# Mutational analysis of an antibody Fv against an Allomuricauda DUF3127 domain-containing protein

Target sequence: MDIDIIGVVHHKGEIETFGQNGFQKATVTMMTVEQNPQYYPVELWQHNTDLLDDLEEGKNYKIRCGLRGRIGETQNGSRAFLSLVGWKVTPL

Starting Fv: VH: QVQLVQSGAEVKKPGASVKVSCKASGYTFTKQSIHWVRQAPGQGLEWMGWIKPKSGETNFAQIFQGRVTLTRDTSISTAYMDLNRLKSDDTAVYYCARNPAGIESDPDYNNQVWGAGTTVTVSS VL: DIQMTQSPSSLSASVGDRVTITCQASQDVSYFVNWYQQQPGKAPKLLIYDSKRLETGVPSRFSGSGSGTDFTFTISSLQPEDIGTYYCQQSYGTYTFGGGTKLEIK

Structure prediction before any mutation:
């Protein structure tokens, strides 16, 4: 299931590299344009980190995201975690 | 209109080196990573490495570490693959390919683009 | 490097058949698997990226699925132009290709 996150780039994070295989990820915080703004961390994985050069803080975009959920162990037991993984960008 | 134009066929002797060029046009060269893939006659595809043209950062398949060098010249939008200490089993077609992009307003950035390939023959 | 074990190595099918090709990764690669078609004498063509996403302009009879280590590529109704060799590729690390599947049409 894909969803669209529509709004303004609030913060453009740096590319981080993980593990022996060099997995790359960056997080872009999207702010919705509405009376009570919502802030969504949109992750860009691997080749999609190339999209960072197309994203400018303060500009409007639609980012199509896949929903990626998983179960993780925490101090307080098992918990569900959700990631918004962006893979297509449309300037607005 | 997006194109990757590769240099012409090469014939080399064992122990020599080869440099294959890949000239990009129709898009902003520094925005997309370039991959190098080879294919020996009658064989499957073999990934060699990638380069990020903006930074010059590279990554390589383990079997090519120490033999392959990937470079680029951003002033002429060209990527290069150098392979040294050639052996007869390096005989292959060498392709460059540009990563796809997710920019919906520009379909040419959405699709992966391949060069036509450069045949390198290594024989004594 | 991550190994991709692709099967079968070859297959023959009739126009209209459903065709299934599989790949197994030597470790968890999440959804980072691509599928390629290569017709004789041509450069490879990306069909499916990130396990299930169709490249622009690719017919909807092509599909992909899977995550983790097990991945499947399907042609729902084989067409004459689908002849060629198909490759999976992991894109989680060092972009290793599978060994390929040569598809022939009866």
């Amino acid at each position: 299931m894909d969803i669209d996150i529509i709004g303004v780039v609030h913060h453009k994070g740096e590319i981080e590299t993980f593990g022996q295989n060099g997995f790359q990820k960056a997080t872009v915080t999207m702010m919705t344009v509405e009376q009570n703004p919502q802030y969504y961390p949109v992750e860009l994985w691997q080749h999609n980190t190339d999209l960072l050069d197309d994203l400018e803080e303060g500009k409007n975009y639609k980012i199509r995201c896949g929903l990626r959920g998983r179960i993780g162990e925490t101090q307080n037991g098992s918990r569900a975690f959700l990631s918004l993984v962006g893979w297509k960008v449309t300037p607005l | 209109q997006v194109q990757l134009v590769q240099s012409g066929a090469e014939v080399k002797k064992p122990g020599a080196s080869v440099k294959v060029s890949c000239k990009a046009s129709g898009y902003t060269f520094t925005k997309q990573s370039i991959h190098w893939v080879r294919q020996a006659p009658g064989q499957g595809l073999e990934w060699m490495g990638w380069i990020k043209p903006k930074s010059g950062e590279t990554n390589f398949a383990q079997i090519f570490q120490g033999r392959v060098t990937l470079t680029r010249d951003t002033s002429i939008s060209t990527a290069y693959m150098d392979l040294n200490r050639l052996k007869s089993d390096d005989t292959a077609v060498y392709y460059c390919a540009r990563n796809p992009a997710g920019i919906e307003s520009d379909p040419d950035y959405n699709n992966q683009v391949w060069g036509a390939g450069t045949t390198v023959t290594v024989s004594s | 490097d991550i190994q991709m074990t692709q099967s079968p190595s070859s297959l023959s099918a009739s126009v209209g058949d459903r065709v299934t090709i599989t790949c197994q990764a030597s470790q968890d690669v999440s959804y980072f698997v691509n599928w390629y078609q290569q017709q004789p004498g041509k450069a490879p063509k990306l069909l499916i990226y990130d396990s299930k996403r169709l490249e622009t302009g690719v017919p909807s009879r092509f599909s992909g699925s899977g995550s983790g280590t097990d991945f499947t590529f399907t042609i729902s109704s084989l067409q004459p132009e689908d002849i060629g060799t198909y490759y999976c590729q992991q894109s989680y690390g060092t972009y290793t290709f599978g060994g390929g599947t040569k598809l022939e049409i009866k």

Numbering runs sequentially along each chain; H: and L: mark the binder's heavy and light chains, and target residues are unprefixed. All structures and effects were computed predictions, with nothing measured in the laboratory.

The site combined an acidic helical patch with neighbouring strands. Initially, H:Lys52, H:Lys54 and H:Lys31 formed salt bridges with Asp50, Asp53 and Asp54, respectively, while CDR-H3 paired with the backbone of Val89. The light chain covered Phe23, Trp45, Gln46, Arg68 and Trp87. Each variant was built from, and compared with, the best design so far, termed the baseline; only improvements were carried forward.

## H:Lys31Arg/L:Tyr95Asp

Predicted affinity fell with H:Lys31Arg/L:Tyr95Asp. The lysine had paired with Asp54, and the tyrosine had grazed Gln46. Arginine preserved charge whereas aspartate replaced a ring with an acid, but the complex was too uncertain to reveal a cause.

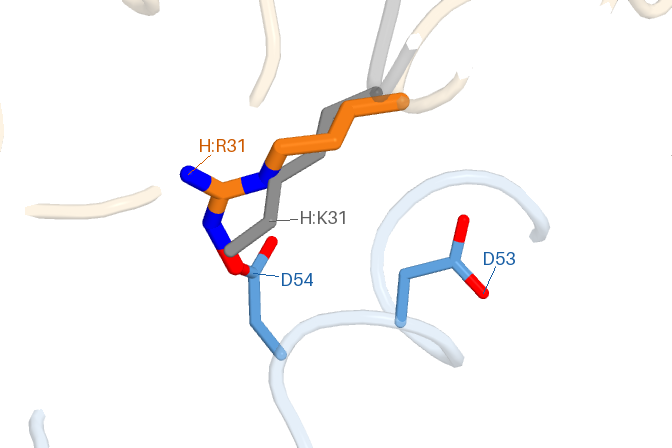
H:Lys31Arg is shown beside Asp53 and Asp54, with the old side chain gray, the new one orange and target residues blue. Each close-up shows one of several predicted models, with close polar atoms joined by dashes; the description keeps to bonds found in a majority of the models.

## H:Lys54Arg/L:Tyr31Lys

H:Lys54Arg/L:Tyr31Lys was predicted to be harmful. H:Lys54 had bridged to Asp53, and L:Tyr31 had rested against Trp45 and Arg68. A lysine near Arg68 might be repelled, although no reliable model was obtained.

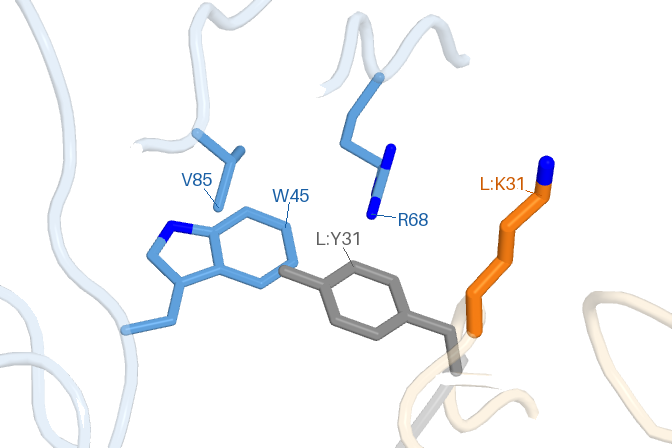
L:Tyr31Lys is shown with Trp45, Arg68 and Val85.

## H:Gln32Leu/H:Pro100Lys

Predicted affinity rose with H:Gln32Leu/H:Pro100Lys, which became the baseline. Leucine lay against Asp50, which glutamine had only brushed, and lysine just reached His47 where proline had lacked steady contact. H:Asn99 also met His47 and L:Asp28 paired with Arg68, while some packing elsewhere disappeared. The benefit may therefore have reflected a broader adjustment.

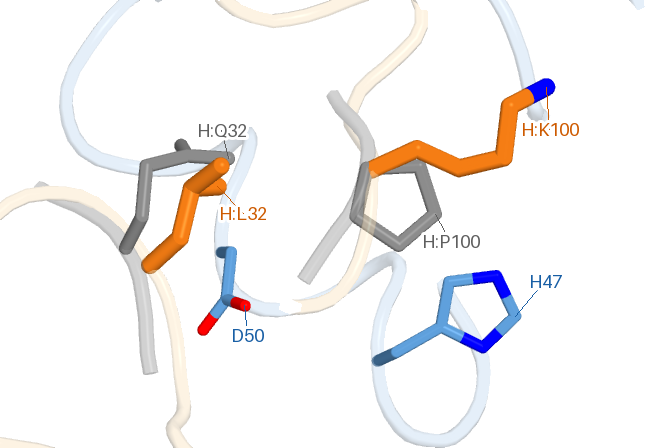
H:Gln32Leu/H:Pro100Lys is shown with His47 and Asp50.

## H:Lys52Arg/L:Tyr31Phe

H:Lys52Arg/L:Tyr31Phe left predicted affinity essentially unchanged. Arginine kept the hydrogen bonds to Gln24 and Thr49 and added a salt bridge to Asp50. Phenylalanine leaned on Arg68, whereas tyrosine had skimmed Gly66 and Val85. Loss of the H:Asn59 bond to Asn21 possibly offset these gains.

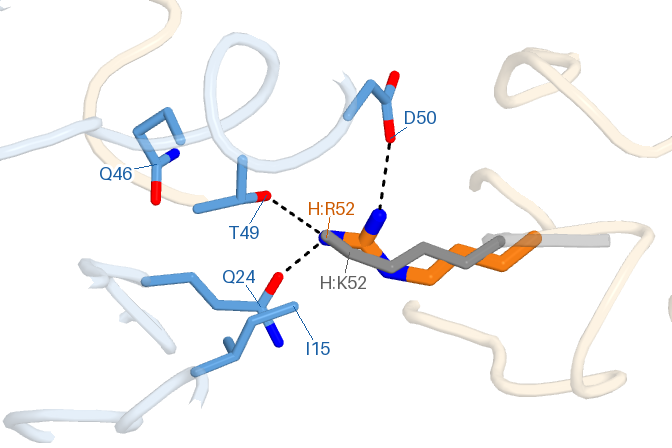
H:Lys52Arg is shown with Gln24, Thr49 and Asp50.

## H:Lys54Arg/L:Tyr31Phe

H:Lys54Arg/L:Tyr31Phe was predicted to be harmless but offered no gain. Arginine maintained the Asp53 salt bridge, suggesting that either cation served. Phenylalanine sat more closely against Val85, while H:Ser33 lost a hydrogen bond to Asp50.

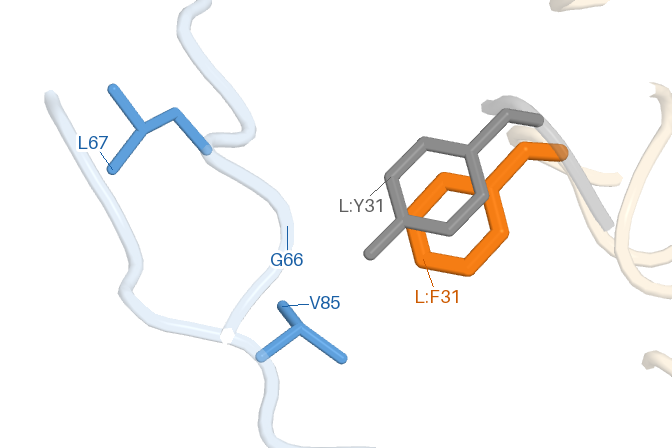
L:Tyr31Phe is shown with Gly66, Leu67 and Val85.

## L:Ser91Gly/L:Tyr95His

Predicted affinity was lower for L:Ser91Gly/L:Tyr95His. Glycine turned a marginal Gln46 contact into a backbone hydrogen bond, but histidine lost tyrosine's bond to the His47 backbone, perhaps for lack of reach. The L:Asp28 salt bridge to Arg68 also disappeared.

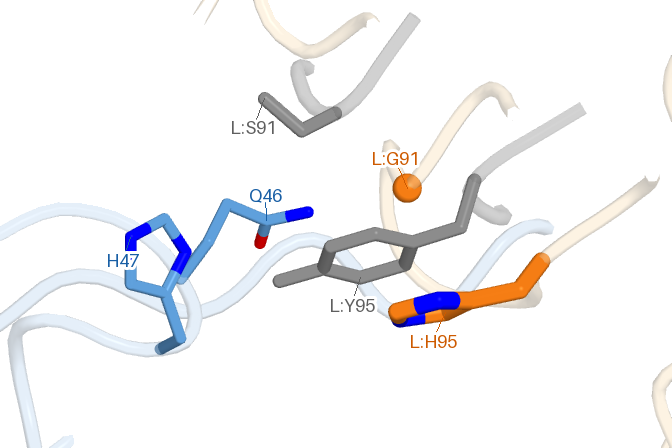
L:Ser91Gly/L:Tyr95His is shown with Gln46 and His47.

## H:Leu32His/H:Ser105Glu

With H:Leu32His/H:Ser105Glu, predicted affinity fell sharply. Leucine had contacted Asp50, and serine Pro91. The variant could not be placed reliably, and those earlier contacts did not explain so large a decline.

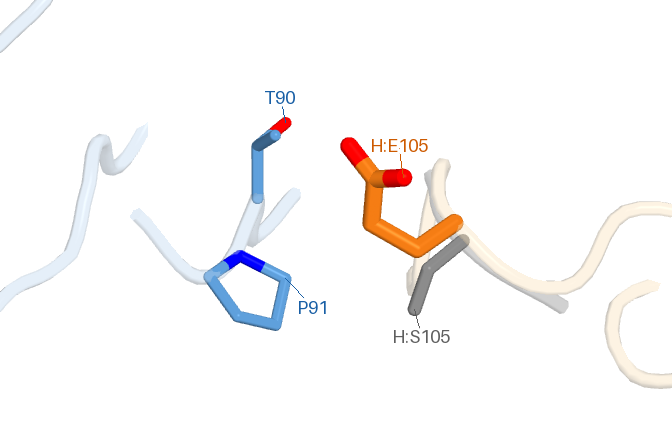
H:Ser105Glu is shown with Thr90 and Pro91.

## H:Lys52His/L:Tyr95His

H:Lys52His/L:Tyr95His was predicted to be very harmful. Lysine had hydrogen-bonded to Gln24 and Thr49, and tyrosine to the His47 backbone. The shorter histidines plausibly could not span those distances, although their positions remained uncertain.

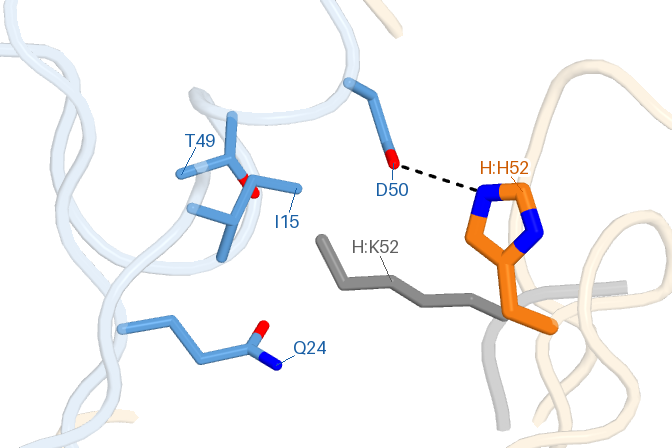
H:Lys52His is shown with Gln24, Thr49 and Asp50.

## H:Lys52Arg/L:Ser30Ile

Predicted affinity held roughly steady with H:Lys52Arg/L:Ser30Ile. Arginine again added an Asp50 salt bridge to the existing hydrogen bonds. Isoleucine gave up serine's hydrogen bond to Arg68 but lay against both Arg68 and Trp45. Further aromatic contacts appeared as L:Asp28 lost its salt bridge, suggesting an even exchange.

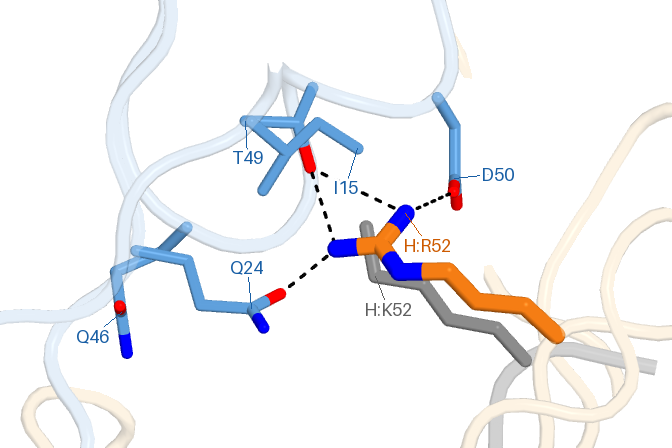
H:Lys52Arg is shown among Ile15, Gln24, Gln46, Thr49 and Asp50.

## H:Ser33Asp/H:Gly102Ala

H:Ser33Asp/H:Gly102Ala lowered predicted affinity. Serine's hydrogen bonds to Asp50 gave way to two neighbouring negative charges, a likely source of repulsion. Alanine retained glycine's backbone bond to Val89 and added contact with Lys88, making it the less obvious liability.

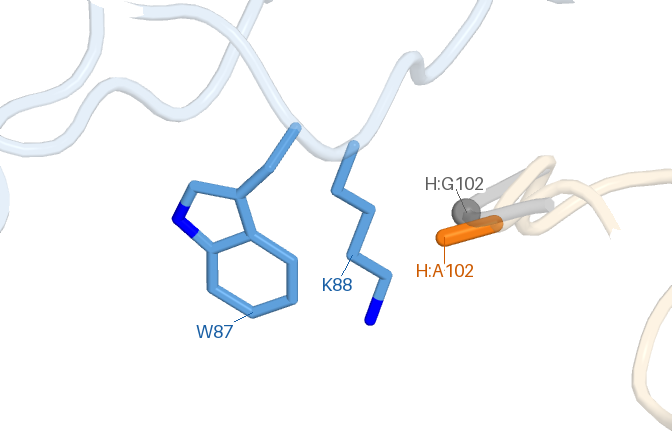
H:Gly102Ala is shown with Trp87 and Lys88.

## H:Lys31Tyr/H:Lys54Tyr

Predicted affinity was far lower with H:Lys31Tyr/H:Lys54Tyr. The lysines had formed salt bridges to Asp54 and Asp53, which neutral tyrosines cannot reproduce. No dependable binding arrangement emerged, consistent with this patch needing positive partners.

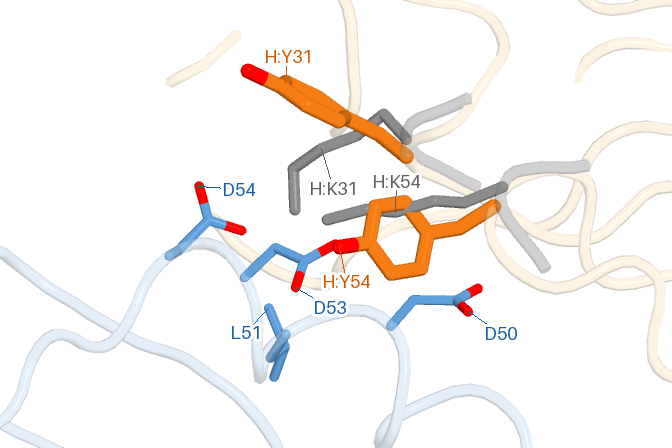
H:Lys31Tyr/H:Lys54Tyr is superimposed on the earlier design's pose beside Asp50, Leu51, Asp53 and Asp54.

## L:Tyr31Phe/L:Phe32Ser

Predicted affinity rose markedly with L:Tyr31Phe/L:Phe32Ser, and both mutations entered the baseline. Previously peripheral, L:31 now rested against Arg68 and Val85. Serine surrendered most of the Trp45 contact at L:32, but L:Ser30 met Trp45 and L:Tyr95 gained a hydrogen bond to His47. Since earlier pairs containing L:Tyr31Phe had been neutral, removing bulk at L:32 may have let the loops settle, although that mutation was never tested alone.

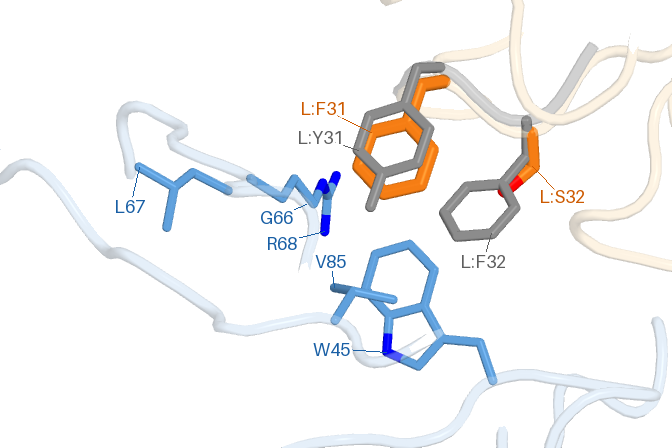
L:Tyr31Phe/L:Phe32Ser is shown with Trp45, Arg68 and Val85.

## H:Glu104Pro/L:Tyr95Arg

H:Glu104Pro/L:Tyr95Arg was predicted to be strongly harmful. Glutamate had paired with Lys88 and bonded backbone to backbone with Val89, while tyrosine had engaged Gln46 and His47. Proline lacks both the charge and an amide hydrogen, and arginine lacks the phenol ring. Either could explain why no convincing complex formed in the model.

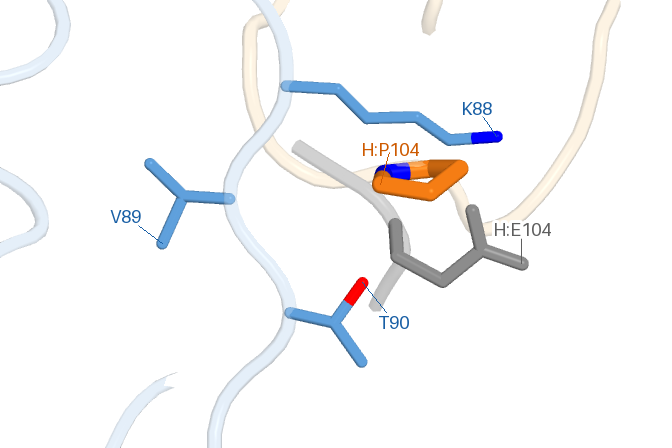
H:Glu104Pro is shown with Lys88, Val89 and Thr90.

## H:Ser105Arg/L:Tyr49Phe

H:Ser105Arg/L:Tyr49Phe was predicted to be neutral. Arginine only skirted Thr90 and Pro91, where serine had sat against Pro91. Phenylalanine preserved the Trp87 contact, suggesting that the tyrosine hydroxyl was dispensable.

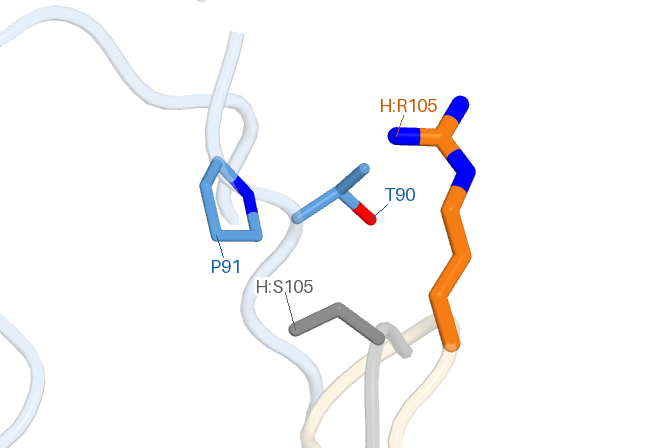
H:Ser105Arg is shown with Thr90 and Pro91.

## H:Glu57Lys/L:Tyr95Asn

A large fall in predicted affinity followed H:Glu57Lys/L:Tyr95Asn. Lysine lost glutamate's hydrogen bond to Gln24 and scarcely reached Ile15; H:Lys52 also released Gln24. The short asparagine kept none of tyrosine's contacts with Gln46 and His47. New interactions elsewhere with Asp50 and Gln46 apparently could not compensate.

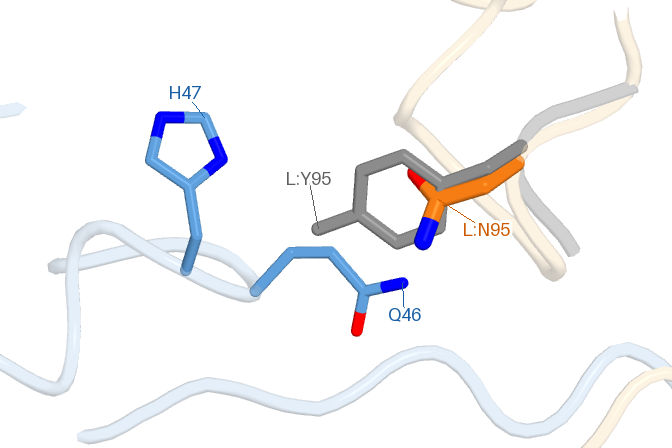
L:Tyr95Asn is shown with Gln46 and His47.

## H:Gly102Leu/L:Ser32Asn

Predicted affinity was about the same for H:Gly102Leu/L:Ser32Asn. Leucine kept the Val89 backbone bond and added contacts with Trp87 and Lys88. Asparagine exchanged serine's faint Trp45 contact for a hydrogen bond to Arg68, while L:Ser30 left Trp45. Both positions seemed to accommodate larger side chains without net benefit.

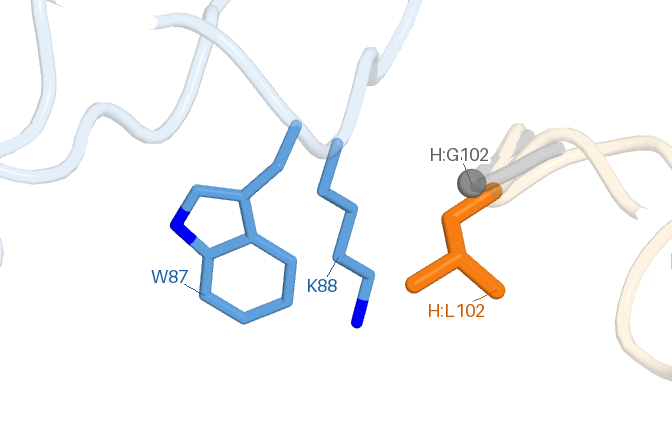
H:Gly102Leu is shown with Trp87 and Lys88.

## H:Leu32Lys/L:Phe31Tyr

H:Leu32Lys/L:Phe31Tyr was predicted to be helpful and was retained. Lysine replaced leucine's Asp50 contact with a salt bridge to Asp54, and H:Lys52 regained its bridge to Asp50. The restored tyrosine stayed against Arg68 but no longer against Val85, while L:Ser32 hydrogen-bonded to Arg68. Better charge complementarity was a plausible cause, though the two mutations were not separated.

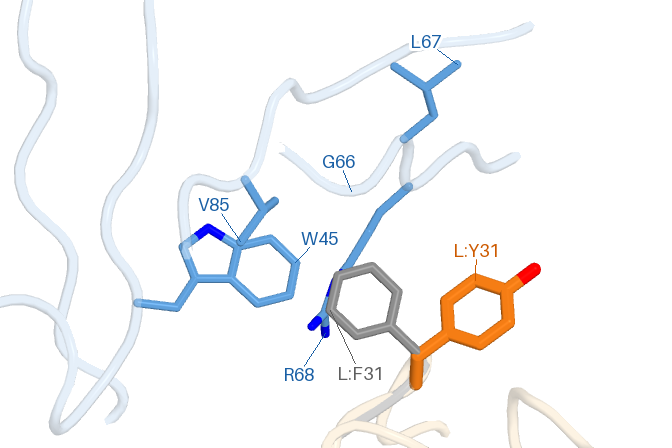
L:Phe31Tyr is shown with Trp45, Arg68 and Val85.

## H:Gln32Lys/H:Pro100Lys/L:Phe32Ser in combination

The best design carried these three net mutations, and its predicted affinity was much higher than that of the starting Fv, with a confidently modelled interface.

Final Fv: VH: QVQLVQSGAEVKKPGASVKVSCKASGYTFTKKSIHWVRQAPGQGLEWMGWIKPKSGETNFAQIFQGRVTLTRDTSISTAYMDLNRLKSDDTAVYYCARNKAGIESDPDYNNQVWGAGTTVTVSS VL: DIQMTQSPSSLSASVGDRVTITCQASQDVSYSVNWYQQQPGKAPKLLIYDSKRLETGVPSRFSGSGSGTDFTFTISSLQPEDIGTYYCQQSYGTYTFGGGTKLEIK

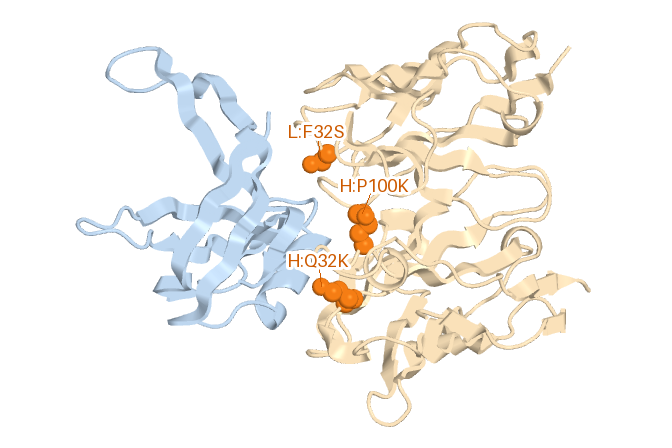
The final complex is shown with the target pale blue, the binder pale orange and side chains differing from the start as orange spheres.

Overall, the predictions favoured long cationic side chains facing Asp50, Asp53 and Asp54: lysine at H:31 and H:32, and lysine or arginine at H:52 and H:54. Beside them, H:Ser33 supplied a small, neutral hydrogen-bonding partner for Asp50, and H:Glu57 engaged Gln24. CDR-H3 contributed backbone bonds from H:102 and H:104 to Val89, with hydrophobic H:Ile103 against Leu51 and Val89.

On the light chain, the predictions favoured tyrosine at L:95 for His47, an aromatic ring at L:31 for Arg68 and at L:49 for Trp87, and a small polar residue at L:32. They disfavoured every variant replacing L:Tyr95, as well as those removing cations from the acidic patch or introducing an acid at H:33, lysine at H:57 or L:31, or proline at H:104. Because mutations were always paired, these single-position preferences remained inferences.